User: The target is the phage tail lysozyme domain-containing protein from Eumetazoa.

Target sequence: MLLTIIVFGLVAQHFLGCDADSPYTPKGKGGDVVADVVEMINSLGIFPNDHKFLCRVAWVESKYGVAPGTYRPSYYGGIWQVDAIGYRETVIQQGLRKYWDRIKERLHIDWEKTSWSDLEKPLYSGLAARLFLARIPAPIPADLTAQAQYWKKYYNTSAGKGTVQKFINDVKQATGCAA

Starting nanobody, numbered sequentially along its chain: EVQLLESGGGLVQAGDSLRLSCAASGRTSSILSMGWFRQAPGKEREFVAAISWSGGSTYYADSVKGRFTISRDNAKNTVYLQMNSLKPEDTAIYYCAAALYEPRRSARRNWAYLYWGQGTQVTVSS

The two are predicted to dock like this:
């Protein structure tokens, strides 16, 4: 009786859906929250089509936040793993003002008043990543191999430990919005 | 800033109909979606219906499909919830909610909506 109740309760929670984390849940994770964040960002109507790139970066960087170490002491980059320097660029670059204004208008987030620690919330990590990408003059390519080169050059950089082949291999194994 | 004011609640008998209204004021041109949620005593707030501004897409909770209809009047900045064939289980405070974007996949989620009214009571007696 007691073991049956415990097993049923655990199964029910796993299958009947404890609610997925919201885009505002600190340390949120999972493919559903990433898809929600990407929908919210796309609905702002100000960013060009990225050909799933924001979804793919979330997968490659942290497996949608599920990877061990996504959330770790003194690091606040969140699902998109935007480091402190990258985050700082998103709040100081005045060419981003039209995006800050749209984010404030539609999402009630005053981006200039955020902090790096806010990126533990999935929406803020996704916004930081998308704002960071918006600084880059080169458009986000549609082709997977070109995206991997773009990610290595501009996001992971030559000093980072990721590789073009890792990005490609990870995306080929992706589920959800990155696939 | 947007303000939402619900009206049209009341006490009715099972089988009756009611129409709720939600009037939006303030910066209403930025509203891109509105919805209705309800909360019965001792229960969590639950989704009832939503309508998007572009395309007019509508969403309903399974418990109200076929009985409730959401609609809008852009000229009056107002959304309506027509509630037919009311049941005692529909007794709740009904809240209007609004978003400044279109939460398609999250249209049923309360966190998708940034503005909320004060609520209007609907009581359905046997």
């Amino acid at each position: 009786m007691l073991l049956t109740i415990i097993v049923f309760g655990l199964v029910a929670q796993h299958f009947l859906g404890c609610d997925a984390d919201s885009p505002y849940t600190p340390k949120g994770k999972g493919g559903d929250v990433v898809a929600d964040v990407v929908e919210m960002i796309n609905s702002l109507g100000i960013f060009p089509n990225d050909h799933k790139f924001l979804c793919r970066v979330a997968w490659v960087e942290s497996k949608y936040g599920v990877a061990p170490g996504t959330y770790r002491p003194s690091y606040y980059g969140g699902i998109w793993q935007v480091d402190a320097i990258g985050y700082r660029e998103t709040v100081i670059q005045q060419g981003l003002r039209k995006y800050w204004d749209r984010i404030k208008e539609r999402l009630h987030i005053d981006w200039e008043k955020t902090s790096w620690s806010d990126l533990e919330k999935p929406l803020y990590s996704g916004l930081a990543a998308r704002l960071f990408l918006a600084r880059i003059p080169a458009p986000i390519p549609a082709d997977l191999t070109a995206q991997a080169q773009y990610w290595k050059k501009y996001y992971n950089t030559s000093a980072g430990k990721g590789t073009v082949q890792k990005f490609i291999n990870d995306v080929k194994q992706a589920t959800g919005c990155a696939a | 800033e947007v303000q939402l004011l619900e009206s049209g609640g009341g006490l009715v008998q099972a089988g009756d109909s009611l129409r709720l209204s939600c009037a939006a004021s303030g910066r209403t041109s930025s509203i891109l979606s509105m919805g209705w949620f309800r909360q019965a005593p001792g229960k969590e707030r639950e989704f009832v219906a939503a309508i998007s501004w572009s395309g007019g897409s509508t969403y309903y909770a399974d418990s109200v499909k076929g009985r409730f209809t959401i609609s809008r009047d852009n000229a009056k900045n107002t959304v309506y919830l027509q509630m037919n064939s009311l049941k005692p289980e529909d007794t709740a405070i009904y809240y209007c909610a609004a978003a400044l974007y279109e939460p398609r996949r999250s249209a049923r989620r309360n966190w998708a909506y940034l503005y909320w009214g004060q609520g209007t009571q609907v009581t359905v007696s046997s």

Expert: All structures and binding outcomes discussed here come from computation, not from measurement.

User: What does L114Y do in the binder's CDR3 loop?

Expert: Predicted binding is stronger, and this mutant becomes the best design so far. Leu114 rests against the target's Leu107 and His108, where a helix gives way to a loop. Tyrosine keeps only the His108 contact, but its ring may suit the histidine ring better.

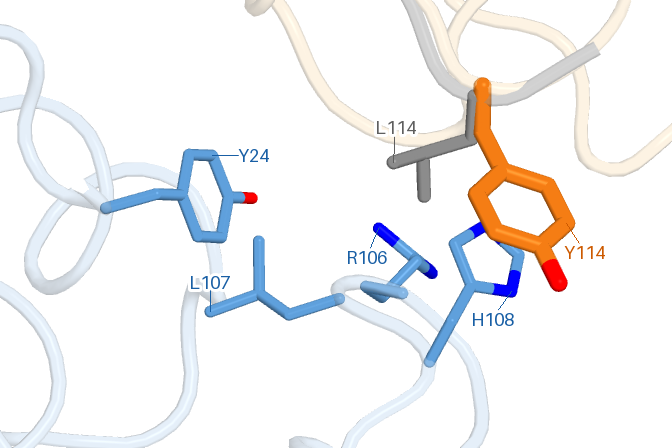
L114Y, with the old side chain gray, the new one orange, and target Tyr24, Arg106, Leu107 and His108 blue. Throughout, dashed lines are the polar contacts of just the one model drawn; the text counts only contacts that most of the models share.

User: And Y115E, next door?

Expert: It is expected to hurt badly, so Tyr115 stays. This tyrosine also lies against target His108, whereas glutamate finds no lasting contact. Losing the ring probably removes useful packing.

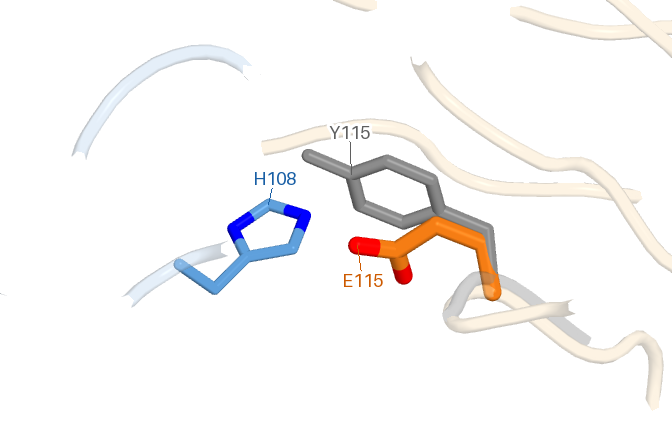
Y115E beside target His108.

User: How does R105H, midway along CDR3, fare?

Expert: The calculation strongly disfavors it. Arg105 forms salt bridges with Asp32 and Asp36 on a target helix and leans on Ala35 and Glu39. Histidine makes only a hydrogen bond to Asp36. A new bond from the backbone of binder Glu102 to target Ser43 apparently cannot make up for the lost charge and reach.

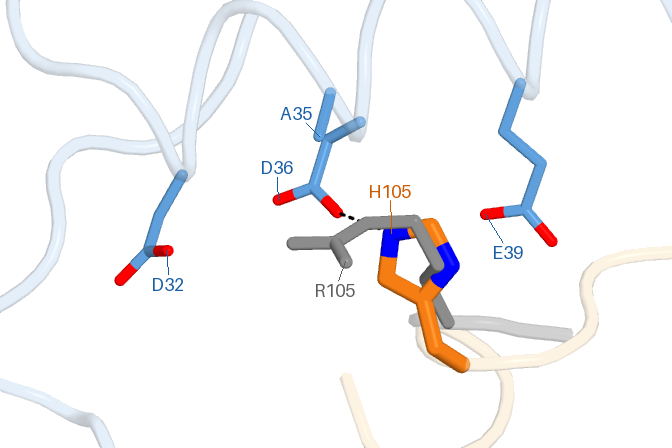
R105H with target Asp32, Ala35, Asp36 and Glu39.

User: What about the adjacent S106P?

Expert: Predicted binding is much weaker. Both serine and proline only graze target Asp36 and Glu39, but the mutant loses the hydrogen bond from the backbone of binder Arg104 to Glu39. Proline's rigid ring may distort the loop.

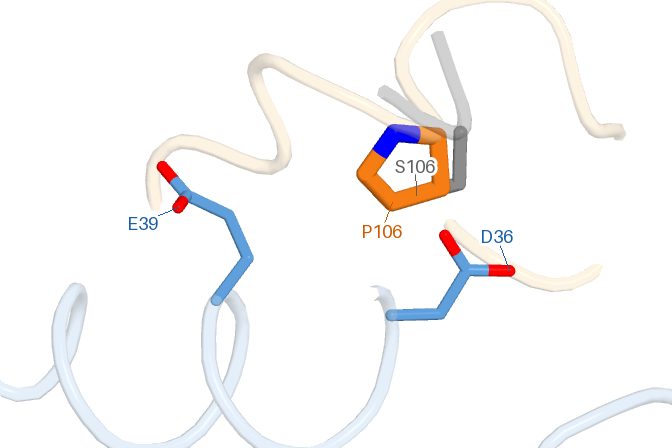
S106P near target Asp36 and Glu39.

User: What happens with L100W, early in CDR3?

Expert: It is predicted to weaken binding and is not kept. Leucine touches target Arg106 and His108. Tryptophan leaves His108, spreads over Ser43, Leu44, Arg106 and Leu107, and hydrogen-bonds to the Arg106 backbone. The binder shifts, suggesting that the added bulk compromises the overall fit.

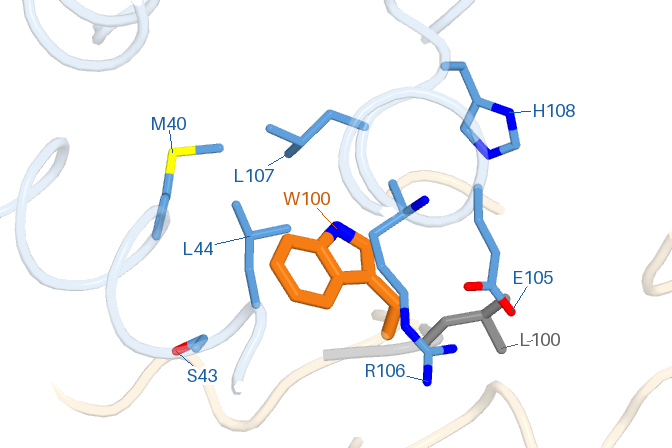
L100W among target Ser43, Leu44, Arg106, Leu107 and His108.

User: And R104G, further along the loop?

Expert: This replacement is expected to hurt considerably. The backbone of Arg104 hydrogen-bonds to target Glu39, which glycine hardly reaches. Although binder Tyr114 gains a hydrogen bond to target His108, glycine may leave this stretch too flexible to hold its position.

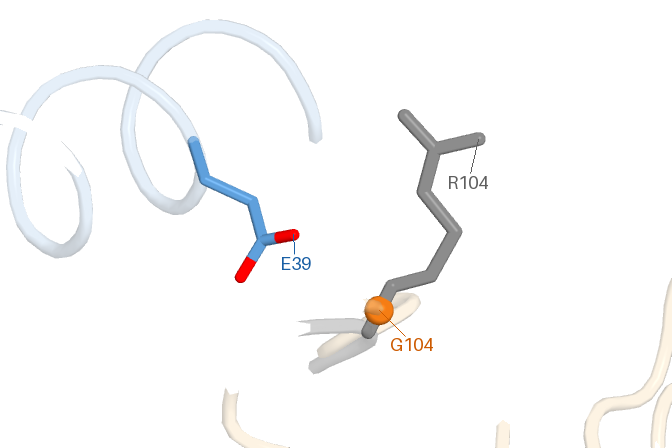
R104G beside target Glu39.

User: What does R109I, also in CDR3, do?

Expert: It is heavily disfavored by the calculation. Arg109 only brushes Asp19 and Ala20 in a target loop, and the mutant cannot be placed reliably on the target, so the contacts do not explain the loss.

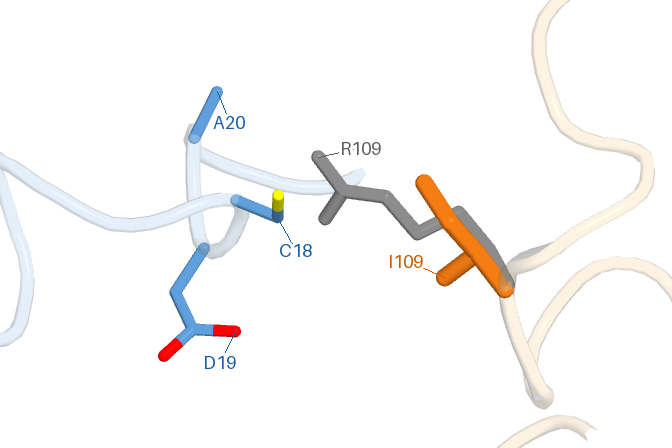
R109I laid onto the earlier design's pose, near target Cys18, Asp19 and Ala20.

User: How does R105K compare with the best design so far?

Expert: Predicted binding is far weaker. Lysine keeps the backbone hydrogen bond to target Glu39 but loses the salt bridges to Asp32 and Asp36. Positive charge alone seems insufficient: arginine's broad guanidinium group is probably what spans the aspartates.

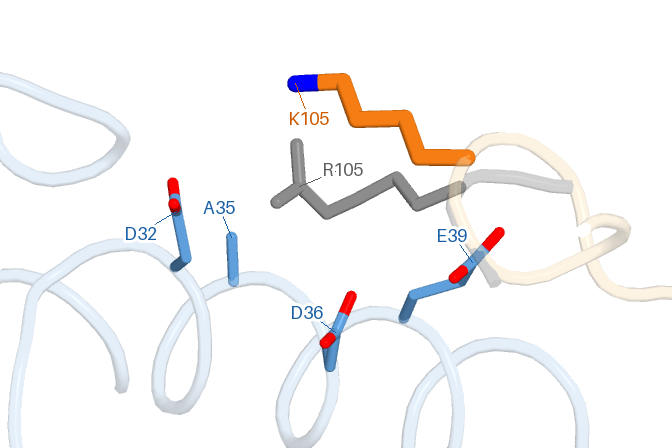
R105K with target Asp32, Ala35, Asp36 and Glu39.

User: What about P103E, in the same loop?

Expert: It is predicted to weaken binding sharply. Proline lightly touches target Glu39, while glutamate holds no stable contact. The binder moves, its Tyr101 leaving target Ser43 and its Leu100 backbone gaining a hydrogen bond to target Arg106. Lost stiffness or repulsion from the acidic helix could be responsible.

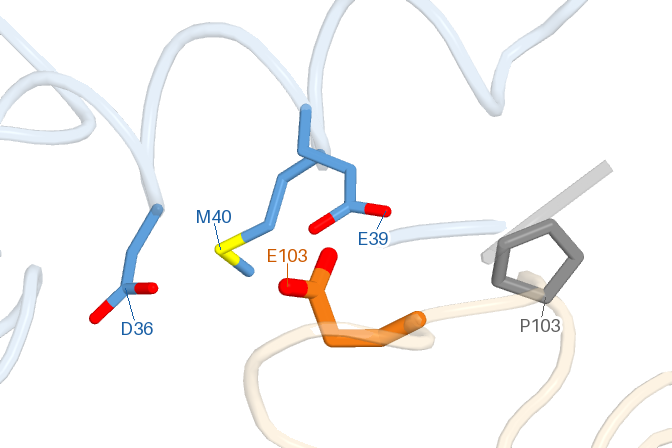
P103E near target Asp36, Glu39 and Met40.

User: What is the effect of R105T?

Expert: This mutant is strongly disfavored by the calculation, so Arg105 stays. Threonine hydrogen-bonds to target Glu39 through both backbone and side chain, but it is uncharged and probably too short to engage Asp32 and Asp36.

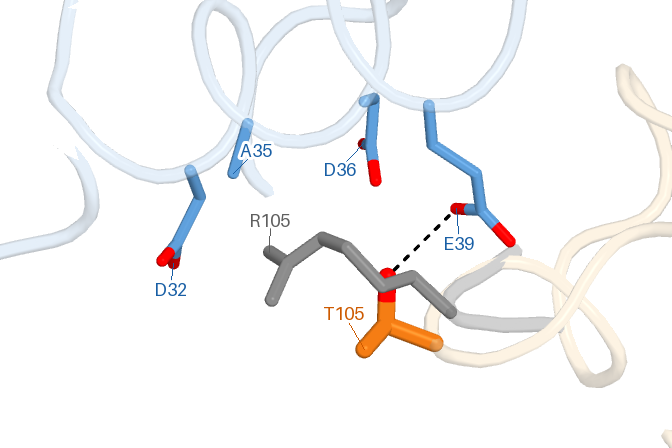
R105T with target Asp32, Ala35, Asp36 and Glu39.

User: And W111F, later in CDR3?

Expert: Predicted binding is about the same, and Trp111 stays. Either ring sits against the target's loop residues Ser22, Pro23 and Tyr24 and helix residues Asp36 and Met40. The smaller ring may suffice, though the binder also shifts, adding hydrogen bonds from its Ser106 backbone to target Glu39 and from its Tyr114 to target His108.

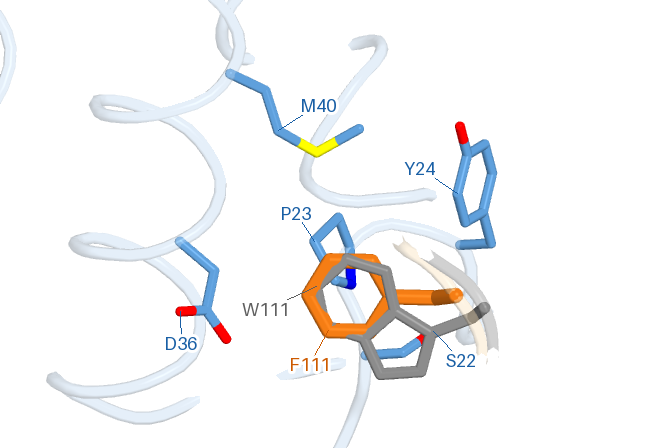
W111F with target Ser22, Pro23, Tyr24, Asp36 and Met40.

User: What comes of Y101W, near the loop's start?

Expert: It is expected to help, and joins L114Y in the best design so far. Tryptophan retains tyrosine's contacts with target Met40, Ser43 and Leu107 and extends to Glu39, while binder Ser106 gains a hydrogen bond to target Asp36. The larger ring likely covers this partly hydrophobic helical surface more fully.

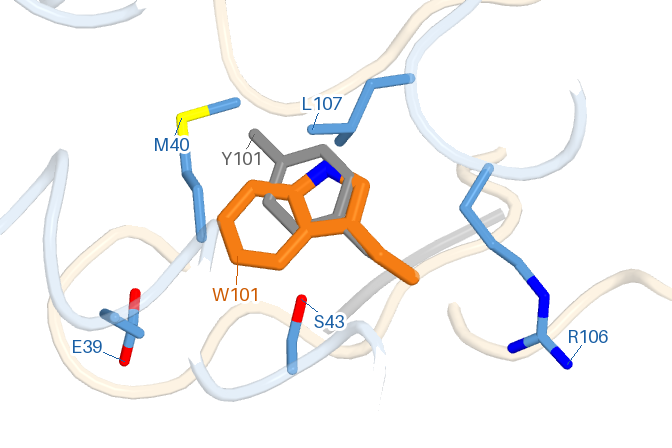
Y101W with target Glu39, Met40, Ser43, Arg106 and Leu107.

User: How does R105Y fare on that background?

Expert: The calculation disfavors it by a wide margin. Tyrosine preserves only the backbone hydrogen bond to target Glu39, and the binder shifts. The salt bridges to Asp32 and Asp36 again disappear, which probably explains the loss.

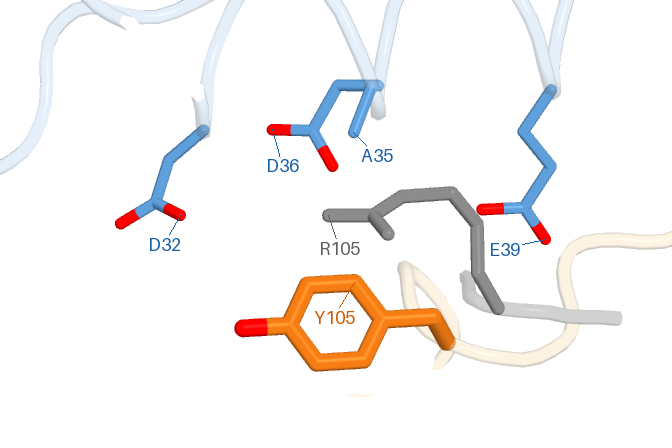
R105Y with target Asp32, Ala35, Asp36 and Glu39.

User: What does L100S do?

Expert: It is predicted to strengthen binding and is carried forward. Serine still touches target Arg106 and trades leucine's packing against His108 for a hydrogen bond as the binder repositions. Taken with L100W, this suggests that a small polar side chain fits here better than a bulky one.

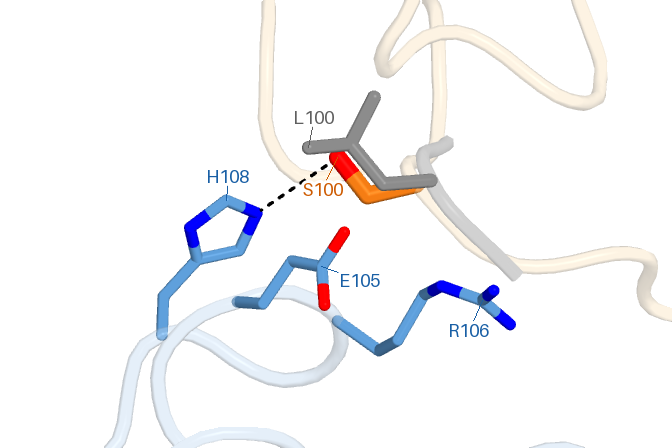
L100S near target Glu105, Arg106 and His108.

User: And W101N?

Expert: Predicted binding is much weaker, so Trp101 stays. Tryptophan covers target Glu39, Met40, Ser43 and Leu107, whereas asparagine merely skims Met40, Ser43, Arg106 and Leu107. The binder shifts, and its Ser106 loses its hydrogen bonds to target Asp36 and Glu39. A large ring seems both to supply packing and to steady the loop.

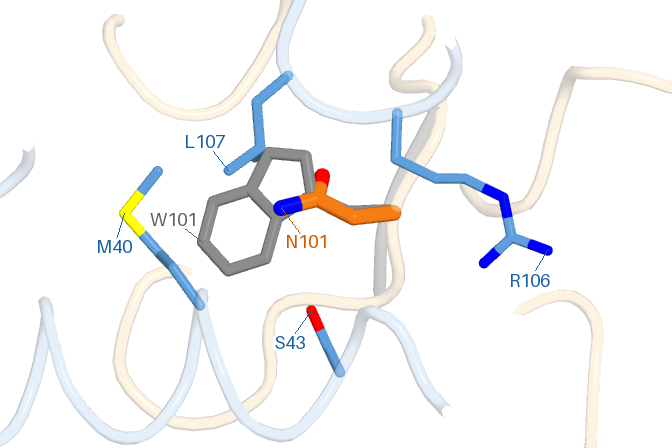
W101N, with the old binder laid onto the new pose, near target Met40, Ser43, Arg106 and Leu107.

User: Which design is best overall?

Expert: It is L100S/Y101W/L114Y, with far stronger predicted binding than the start and a confidently modelled interface.

Its sequence: EVQLLESGGGLVQAGDSLRLSCAASGRTSSILSMGWFRQAPGKEREFVAAISWSGGSTYYADSVKGRFTISRDNAKNTVYLQMNSLKPEDTAIYYCAAASWEPRRSARRNWAYYYWGQGTQVTVSS

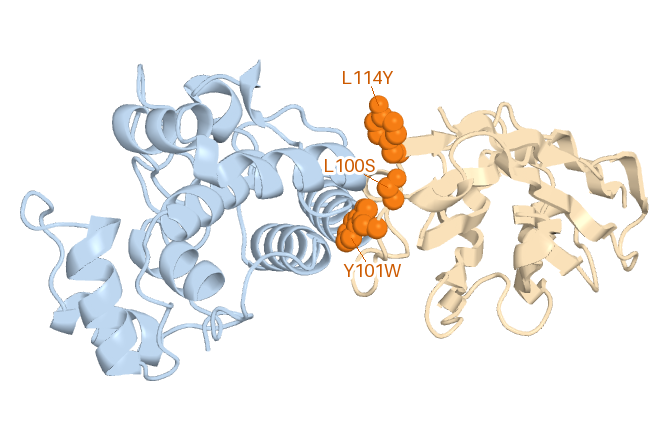
The final complex, with the target pale blue, the binder pale orange and the changed side chains as orange spheres.

User: What does this target want from a binder?

Expert: The predictions favor an interface carried by CDR3. Binder position 105 needs arginine to pair with target Asp32 and Asp36. Position 101 prefers tryptophan over target Met40 and Leu107, while 111 accepts tryptophan or phenylalanine. Around target His108, the favored set is a small hydrogen-bonding serine at 100 and tyrosines at 114 and 115.

The predictions disfavor bulk at 100, a small polar residue at 101, glutamate at 103 or 115, glycine at 104, proline at 106, isoleucine at 109, and every replacement tried for Arg105.